# Side-chain substitutions in a minibinder for an Arachnia propionica NUDIX domain

The target was a NUDIX domain from Arachnia propionica.

Target sequence: MTQTSPARKAVRALLVNGRDELLLIHWEDPLDGHEILEPPGGAVEPDESLEAALLRETAEETGWDIQLCGTPRPHFRKTTWADQTYEGTEWFCLARPLTAGQQTLETYERPWFRGVEWVPIDHLHVSQIPLEPPHLVSVLKDVMGQSPESTGGSLS

Starting minibinder: LEEEIAYYDNSISILEGYMARKAEEKEKAEGEEQELLKKQLRHLQKVKEQYEEQRDAYKELLQ

A model of the two together, with the target as the first chain:
């Protein structure tokens, strides 16, 4: 779970493969043990574009190199993690995998990291682990509905 | 908007189940273990209230 300061922009990559599965990170809260599934992402660094942050955060957290599809879209997010509450706008962008990915290479030392999962999009409504944000499917529909020529075609 | 409400309701339901299991463990626990479980339940209650607030905001948009 990446926590951002209120003054910084944050980005989230909605990485969809050719089997219509969304890549999500599985976290367990270090204070109360509740679990979430959330897209890879985090704070934008000083002098870093939204696009550069999307590429960097996804590679850092999941090992995947990605191709961005369309432009990042703003969506409100409020979440509490390790007794800290973040509230603000995050920028979500559809992406496709460029290489066969590996799970995060060096996050295993964090007790709250449970893994990286490819979740079929049509299973998100029955997820047994809360999504972050809970309305993630609505966000996904928004980003998939944009693109001059790619949202109506294959996402593989 | 109804889909957003449903996703929040699902998350709340999952948290309530988790909290119920923790509450049962707390009743069986003693000492430091019980105090840890009490702390965990307080944190879970905070998360649940946050989801309820967001869900209720969506419900107001339907009116």
């Amino acid at each position: 779970m990446t926590q951002t300061s209120p003054a910084r922009k944050a980005v989230r990559a909605l990485l969809v493969n050719g089997r219509d599965e969304l890549l999500l990170i599985h976290w367990e809260d270090p204070l109360d043990g509740h679990e979430i599934l959330e897209p890879p992402g985090g704070a934008v660094e000083p002098d870093e574009s939204l696009e550069a942050a999307l590429l960097r955060e996804t590679a850092e957290e999941t090992g995947w190199d990605i191709q961005l599809c369309g432009t990042p879209r703003p969506h409100f997010r409020k979440t509490t993690w390790a007794d800290q509450t973040y509230e603000g706008t995050e920028w979500f962008c559809l992406a496709r995998p460029l290489t066969a990915g590996q799970q995060t290479l060096e996050t295993y030392e964090r007790p709250w990291f449970r893994g990286v999962e490819w979740v079929p999009i049509d299973h998100l409504h029955v997820s047994q682990i809360p999504l972050e944000p809970p309305h993630l499917v609505s966000v996904l529909k928004d980003v998939m509905g944009q693109s001059p020529e790619s949202t109506g075609g294959s996402l593989s | 908007l109804e889909e957003e409400i449903a996703y929040y309701d699902n998350s709340i339901s999952i948290l309530e189940g988790y909290m119920a299991r923790k509450a049962e463990e707390k009743e069986k626990a003693e000492g430091e273990e019980q105090e840890l479980l009490k702390k965990q339940l307080r944190h879970l209650q905070k998360v649940k209230e946050q989801y309820e607030e967001q869900r209720d905001a969506y419900k107001e948009l339907l009116q």

Every structure described here, and every gain, loss or lack of change, was estimated by computation rather than measured.

## Helix 1 and the salt bridge to target Lys78

The I14L mutant ranked far worse than the starting design. Ile14, in the binder's first helix, had packed against Gln128 and Pro130 in a target loop, whereas the mutant could not be placed reliably on the target. Leucine has the same volume as isoleucine but branches farther from the backbone, so shape may have mattered in this sequence.

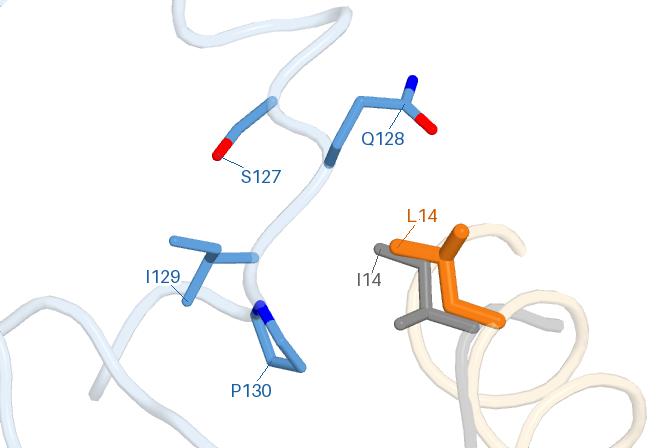
I14L overlaid on the earlier pose near target Gln128 and Pro130, with the old side chain gray, the new one orange and target residues blue. In every panel, a dashed line is a polar contact in that particular model; the description keeps to bonds found in a majority of the models.

Y8D/E53R was also expected to hurt badly. Binder Tyr8 had rested on target Pro134 and His135, hydrogen-bonding to the latter, while Glu53 in helix 2 had formed a salt bridge with target Lys78. No dependable pose emerged. Losing an aromatic ring and setting a positive charge beside lysine were both plausible causes, but this mutant could not separate them.

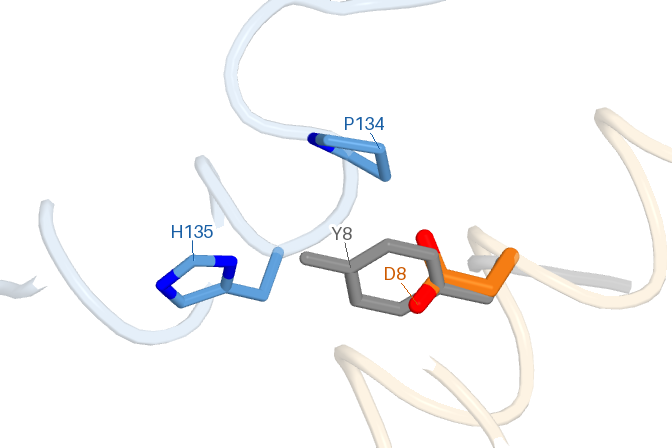
Y8D overlaid on the earlier pose beside target Pro134 and His135.

I14V ranked worse, and its placement was uncertain too. Valine keeps isoleucine's branching but is a carbon shorter, so it may have covered target Gln128 and Pro130 less well.

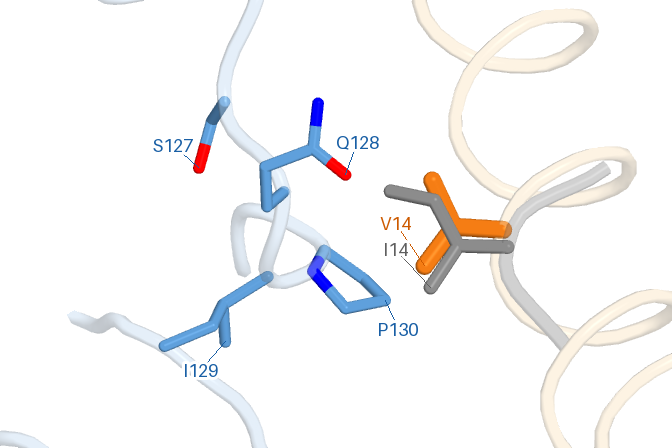
I14V beside target residues Ser127 to Pro130.

With Y7R, the ranking fell far below that of the starting design. Tyr7 in helix 1 had packed against target His125 and Val137, and the arginine mutant had no trustworthy pose. A long, positively charged side chain was perhaps poorly suited to a site so close to a nonpolar valine.

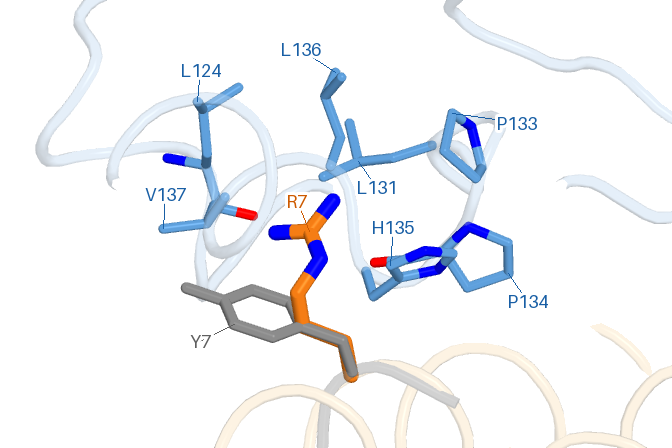
Y7R overlaid on the earlier pose near target Leu124, Pro134, His135 and Val137.

E53Q was expected to hurt as well, and left the binding mode unclear. Glutamine is about the size of glutamate but lacks the charge needed for a salt bridge with target Lys78. Together with the earlier arginine substitution, this suggested that the binder's negative charge was useful here.

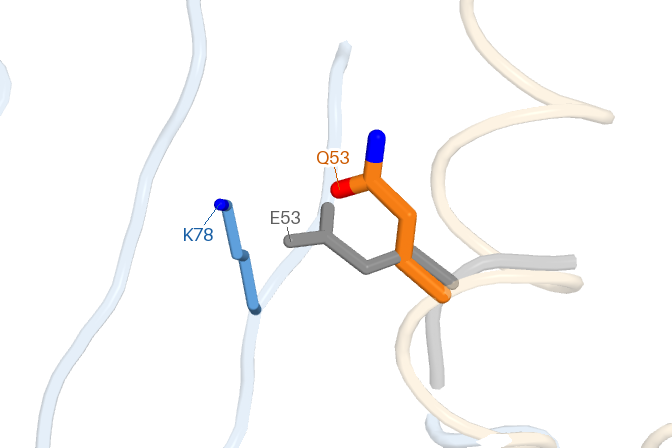
E53Q next to target Lys78.

Y7H ranked better and became the working design. Binder His7 packed against target His125 and Val137, just as tyrosine had, so the contacts alone did not explain the gain. The smaller ring may simply have been easier to accommodate.

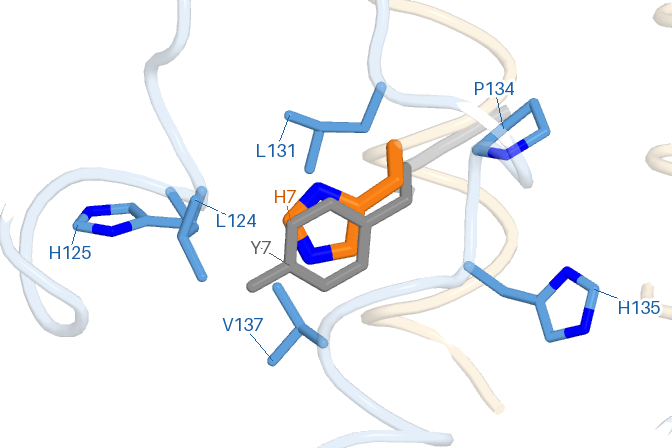
Y7H among target residues including His125, His135 and Val137.

## Helix 2 and the loops around target His34 and Pro134

L44I ranked worse than the working design. Leu44 in helix 2 had packed against target Asp32 and His34, but isoleucine reached only Asp32. Moving the branch toward the backbone probably withdrew nonpolar surface from the histidine ring.

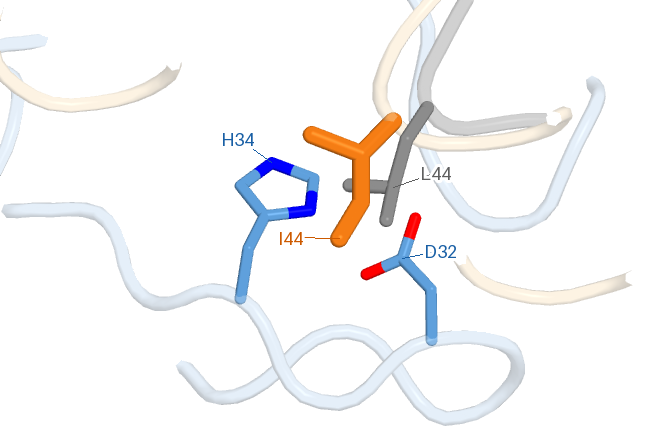
L44I beside target Asp32 and His34.

A large setback was expected from S11A/L44R. Ser11 in helix 1 had grazed target Pro130, Leu131 and Pro134, whereas alanine brushed only Pro134. Binder Arg44 kept target His34 but lost Asp32, despite their opposite charges. The binder also shifted, pulling its His7, Ile14 and Leu15 off target His125, Gln128 and His34, respectively. Either substitution could have caused the movement.

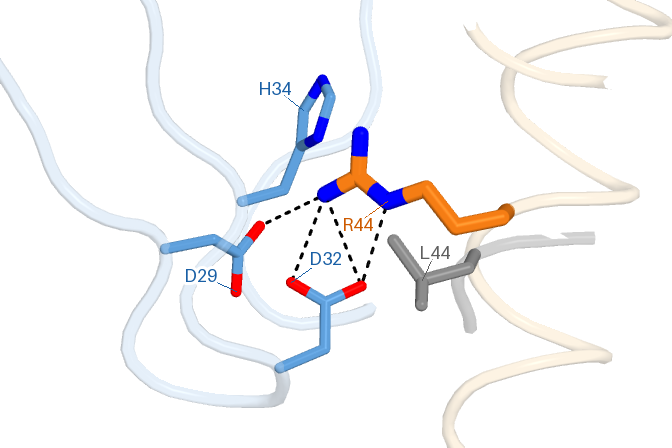
L44R near target Asp29, Asp32 and His34.

The Y51E/Q54P mutant ranked far worse and could not be positioned with confidence. In helix 2, Tyr51 had hydrogen-bonded to target Glu132 and packed against both it and Pro134, while Gln54 had made only glancing contact with target Phe76 and Lys78. The new glutamate could have repelled Glu132, and proline, which lacks a backbone NH, tends to disrupt helices. Their separate effects remained unknown.

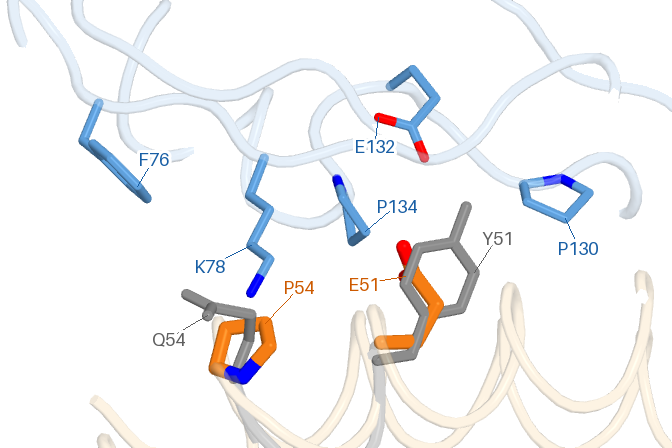
Y51E/Q54P overlaid on the earlier pose near target Phe76, Lys78, Glu132 and Pro134.

## The loop around target Ser127

N10Y was expected to help, and it joined Y7H in the working design. Asn10 in helix 1 had by then only skimmed target Ser127. Tyrosine packed against target Val126 and hydrogen-bonded to Gln128 and to the backbone of Val126 and Ser127. Its longer reach and polar tip probably suited a loop with exposed backbone groups. Elsewhere, binder Tyr18 gained a hydrogen bond to the backbone of target Asp32, while binder Leu15 loosened its contact with target His34.

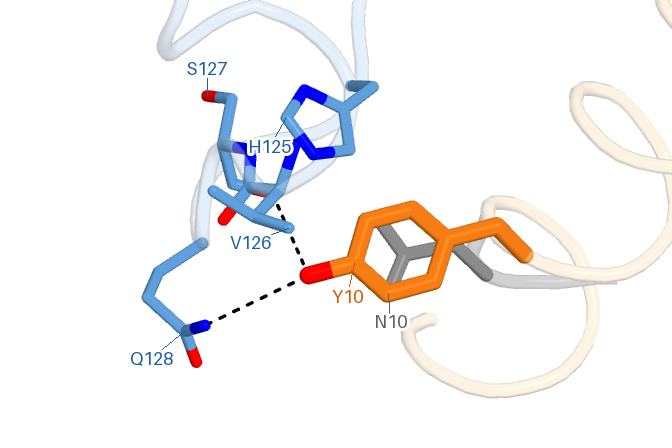
N10Y beside target residues His125 to Gln128.

## The strand around target Thr80 and the loop at Asp32

Q50Y ranked far worse than this new working design. Gln50 in helix 2 had lain against target Lys78 and Thr79, and with tyrosine there the pose became unreliable. A bulky, rigid ring may have been too much for the space between helix and strand.

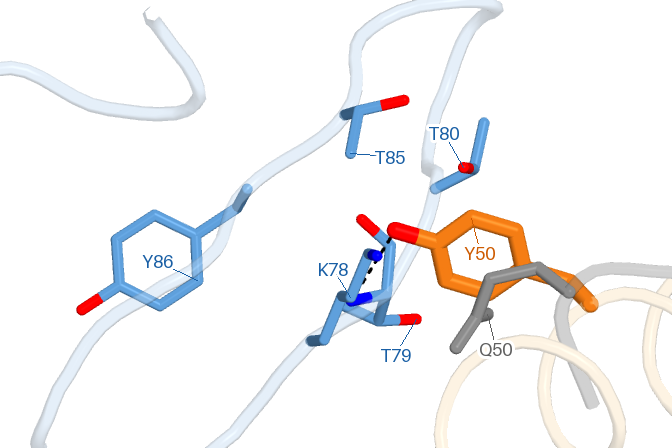
Q50Y near target Lys78, Thr79, Thr80, Thr85 and Tyr86.

Q40L/Q50E, too, was expected to hurt severely, and it yielded no credible placement. Gln40 in helix 2 had packed against target Asp32, and leucine offered nothing polar to that acidic residue. Glutamate at binder position 50 might have seemed a natural partner for target Lys78, but it would also have brought a charge close to the strand's backbone carbonyls. Neither substitution could be blamed individually.

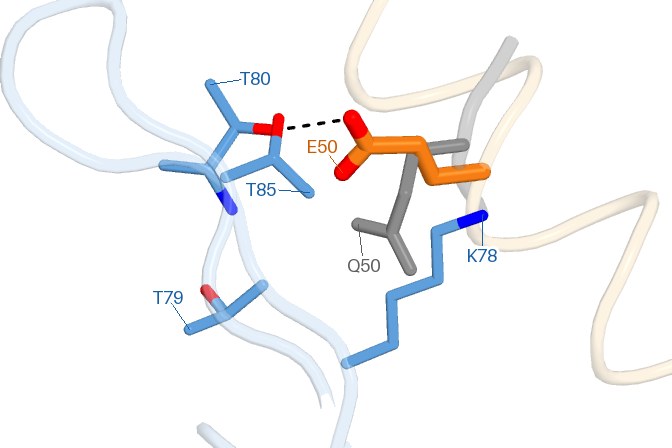
Q50E near target Lys78, Thr79, Thr80 and Thr85.

H43S left the ranking about the same and was not kept. His43 in helix 2 had packed against target Leu31, Asp32 and Asp83. Serine gave up Asp83, retained the others and hydrogen-bonded to Asp32, a new polar contact that may have offset the lost ring.

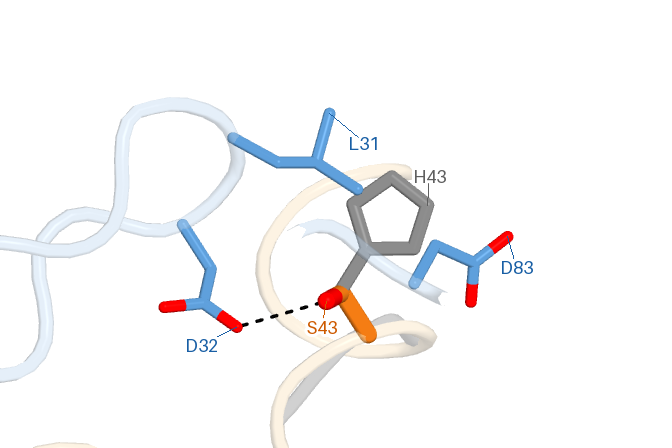
H43S beside target Leu31, Asp32 and Asp83.

V47I ranked worse. Both valine and isoleucine packed against target Thr80 from helix 2, but in the mutant, binder Ile14 lost its contact with target Gln128. The extra carbon may have altered how the binder sat, with consequences for the other helix.

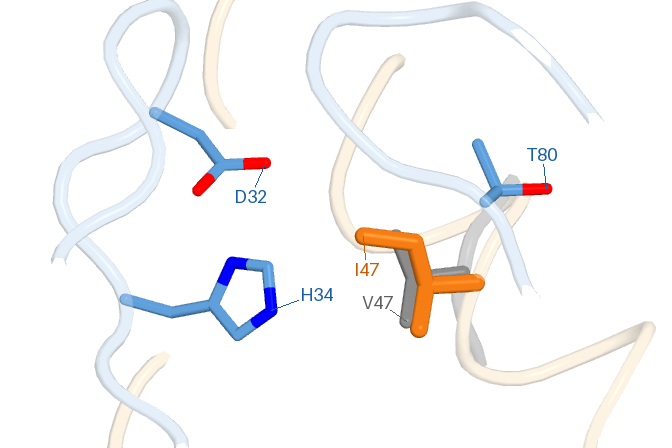
V47I near target Asp32, His34 and Thr80.

## Contacts along both helices

L15I was expected to make little difference, and the working design kept Leu15. Isoleucine packed against target His34, which leucine had only grazed, but binder Ile14 lost target Gln128. Binder Tyr18 also traded its hydrogen bonds to the backbone of target Asp32 and Gly33 for one to the backbone of Glu35. These gains and losses apparently balanced.

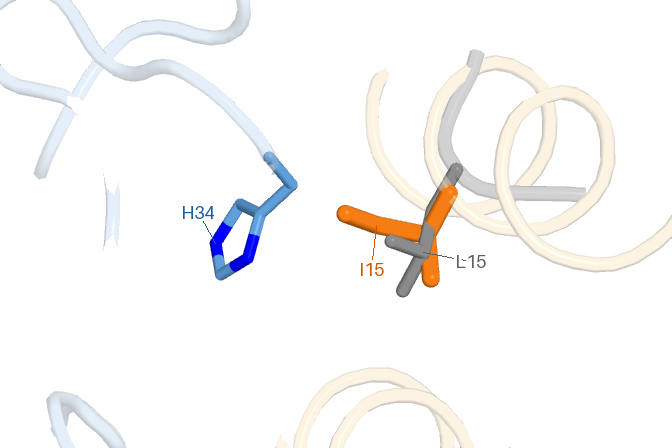
L15I next to target His34.

The Y10F/V47T mutant ranked far worse. Binder Phe10 packed against target Val126 and Ser127 but, lacking a hydroxyl, made none of tyrosine's hydrogen bonds. Binder Thr47, more polar than valine, only brushed target His34 and Thr80. Binder Leu15 regained its packing on His34, while Tyr18 lost its bond to the backbone of target Asp32. Both substituted sites gave something up, so the drop could not be assigned to the missing hydroxyl alone.

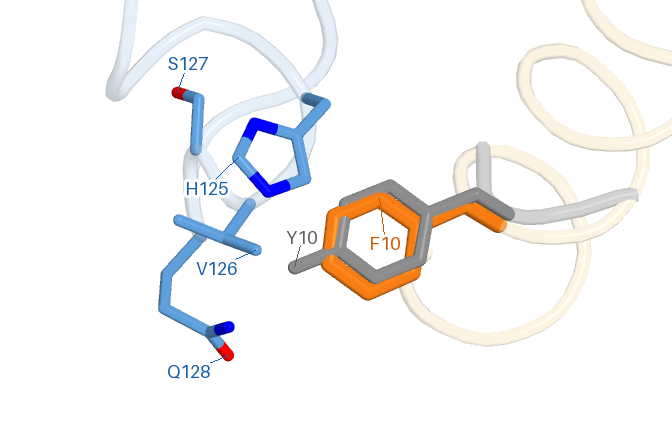
Y10F beside target residues His125 to Gln128.

For H7S the ranking was essentially unchanged, and histidine stayed. In the working design, His7 packed against target His135 and Val137, whereas serine made only faint contact with Pro134 and His135. A ring was apparently dispensable here, which suggested that the earlier gain from Y7H owed more to shedding bulk than to histidine itself.

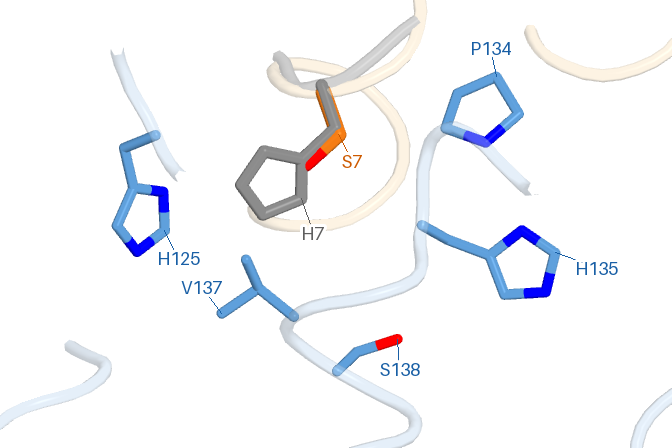
H7S near target His125, Pro134, His135, Val137 and Ser138.

Q50N also ranked about level with the working design and was not adopted. The shorter amide lost target Thr79 but still packed against Lys78 and hydrogen-bonded to its backbone. Set beside the tyrosine and glutamate mutants, this was consistent with a preference for a modest, neutral, polar side chain.

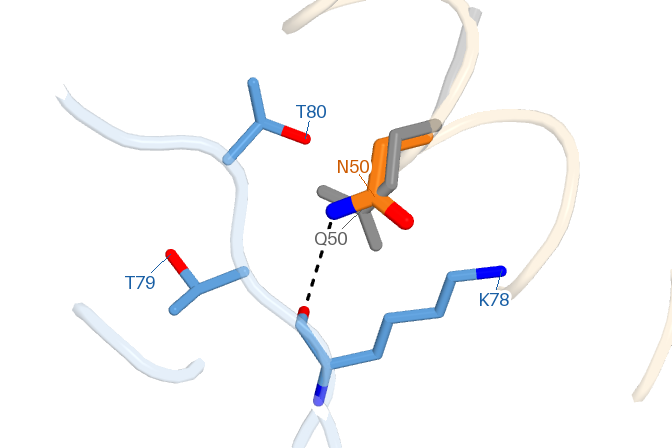
Q50N beside target Lys78, Thr79 and Thr80.

I14L/L15I ranked better, and both substitutions entered the working design. Binder Leu14 kept target Pro130 but released Gln128, while Ile15 packed against target His34. Binder Tyr18 lost its packing on target Gly33 and its hydrogen bonds to the backbone of Asp32 and Gly33; instead it bonded to the backbone of Glu35 and packed against Pro130.

Since L15I alone had been neutral, leucine at position 14 made the difference in this background, perhaps by letting Tyr18 settle against the proline. Yet the same substitution had ranked far worse in the starting design. Its value evidently depended on the surrounding sequence, which now included His7, Tyr10 and Ile15.

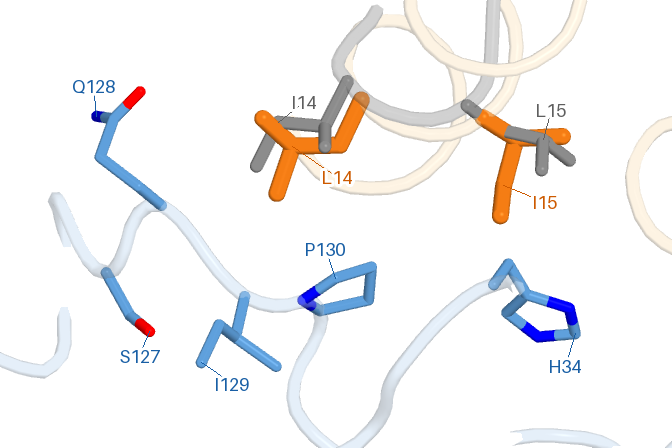
I14L/L15I near target His34 and residues Ser127 to Pro130.

## The interface as a whole

The best design overall carried Y7H/N10Y/I14L/L15I, all in helix 1. It ranked far better than the starting design, and its interface was predicted with confidence.

Final minibinder: LEEEIAHYDYSISLIEGYMARKAEEKEKAEGEEQELLKKQLRHLQKVKEQYEEQRDAYKELLQ

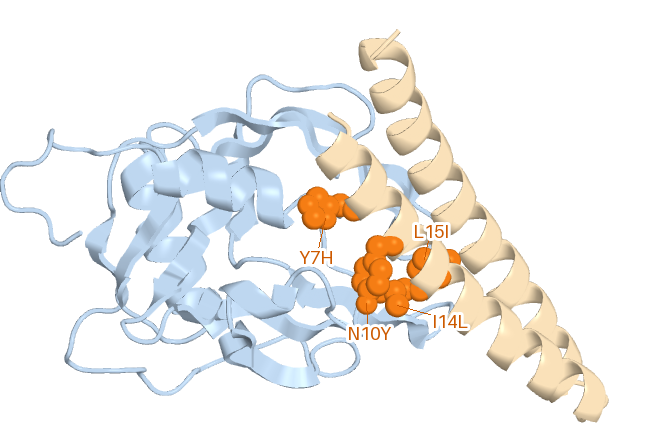
The whole final complex, with the target pale blue, the binder pale orange and the side chains that differ from the start shown as orange spheres.

On helix 1, the predictions favored tyrosine at position 10, where it offered packing and hydrogen bonds to the target's Val126 to Gln128 loop. Position 7 did better with histidine or serine than with tyrosine or arginine. Leu14 and Ile15 were favored as a pair, covering target Pro130 and His34 alongside binder Tyr18. Binder Tyr8 remained against target Pro134 and His135, although it was never replaced on its own. Binder Glu3 paired with target Lys141 and Glu4 hydrogen-bonded to Ser138, but neither was tested.

On helix 2, the predictions favored leucine at position 44 against target Asp32 and His34, valine at 47 against Thr80, a neutral amide at 50 along the strand, and glutamate at 53 opposite Lys78. Position 43 accepted histidine or serine. Binder Tyr51 against target Glu132 and Pro134, and the untested salt bridge from binder Lys46 to target Asp83, also supported the modelled interface.

The predictions argued against arginine at binder position 7, isoleucine at 44 or 47, tyrosine at 50 and loss of the negative charge at 53. Acidic replacements for Tyr8 or Tyr51, and proline within helix 2, also looked risky, though each appeared only in a double mutant.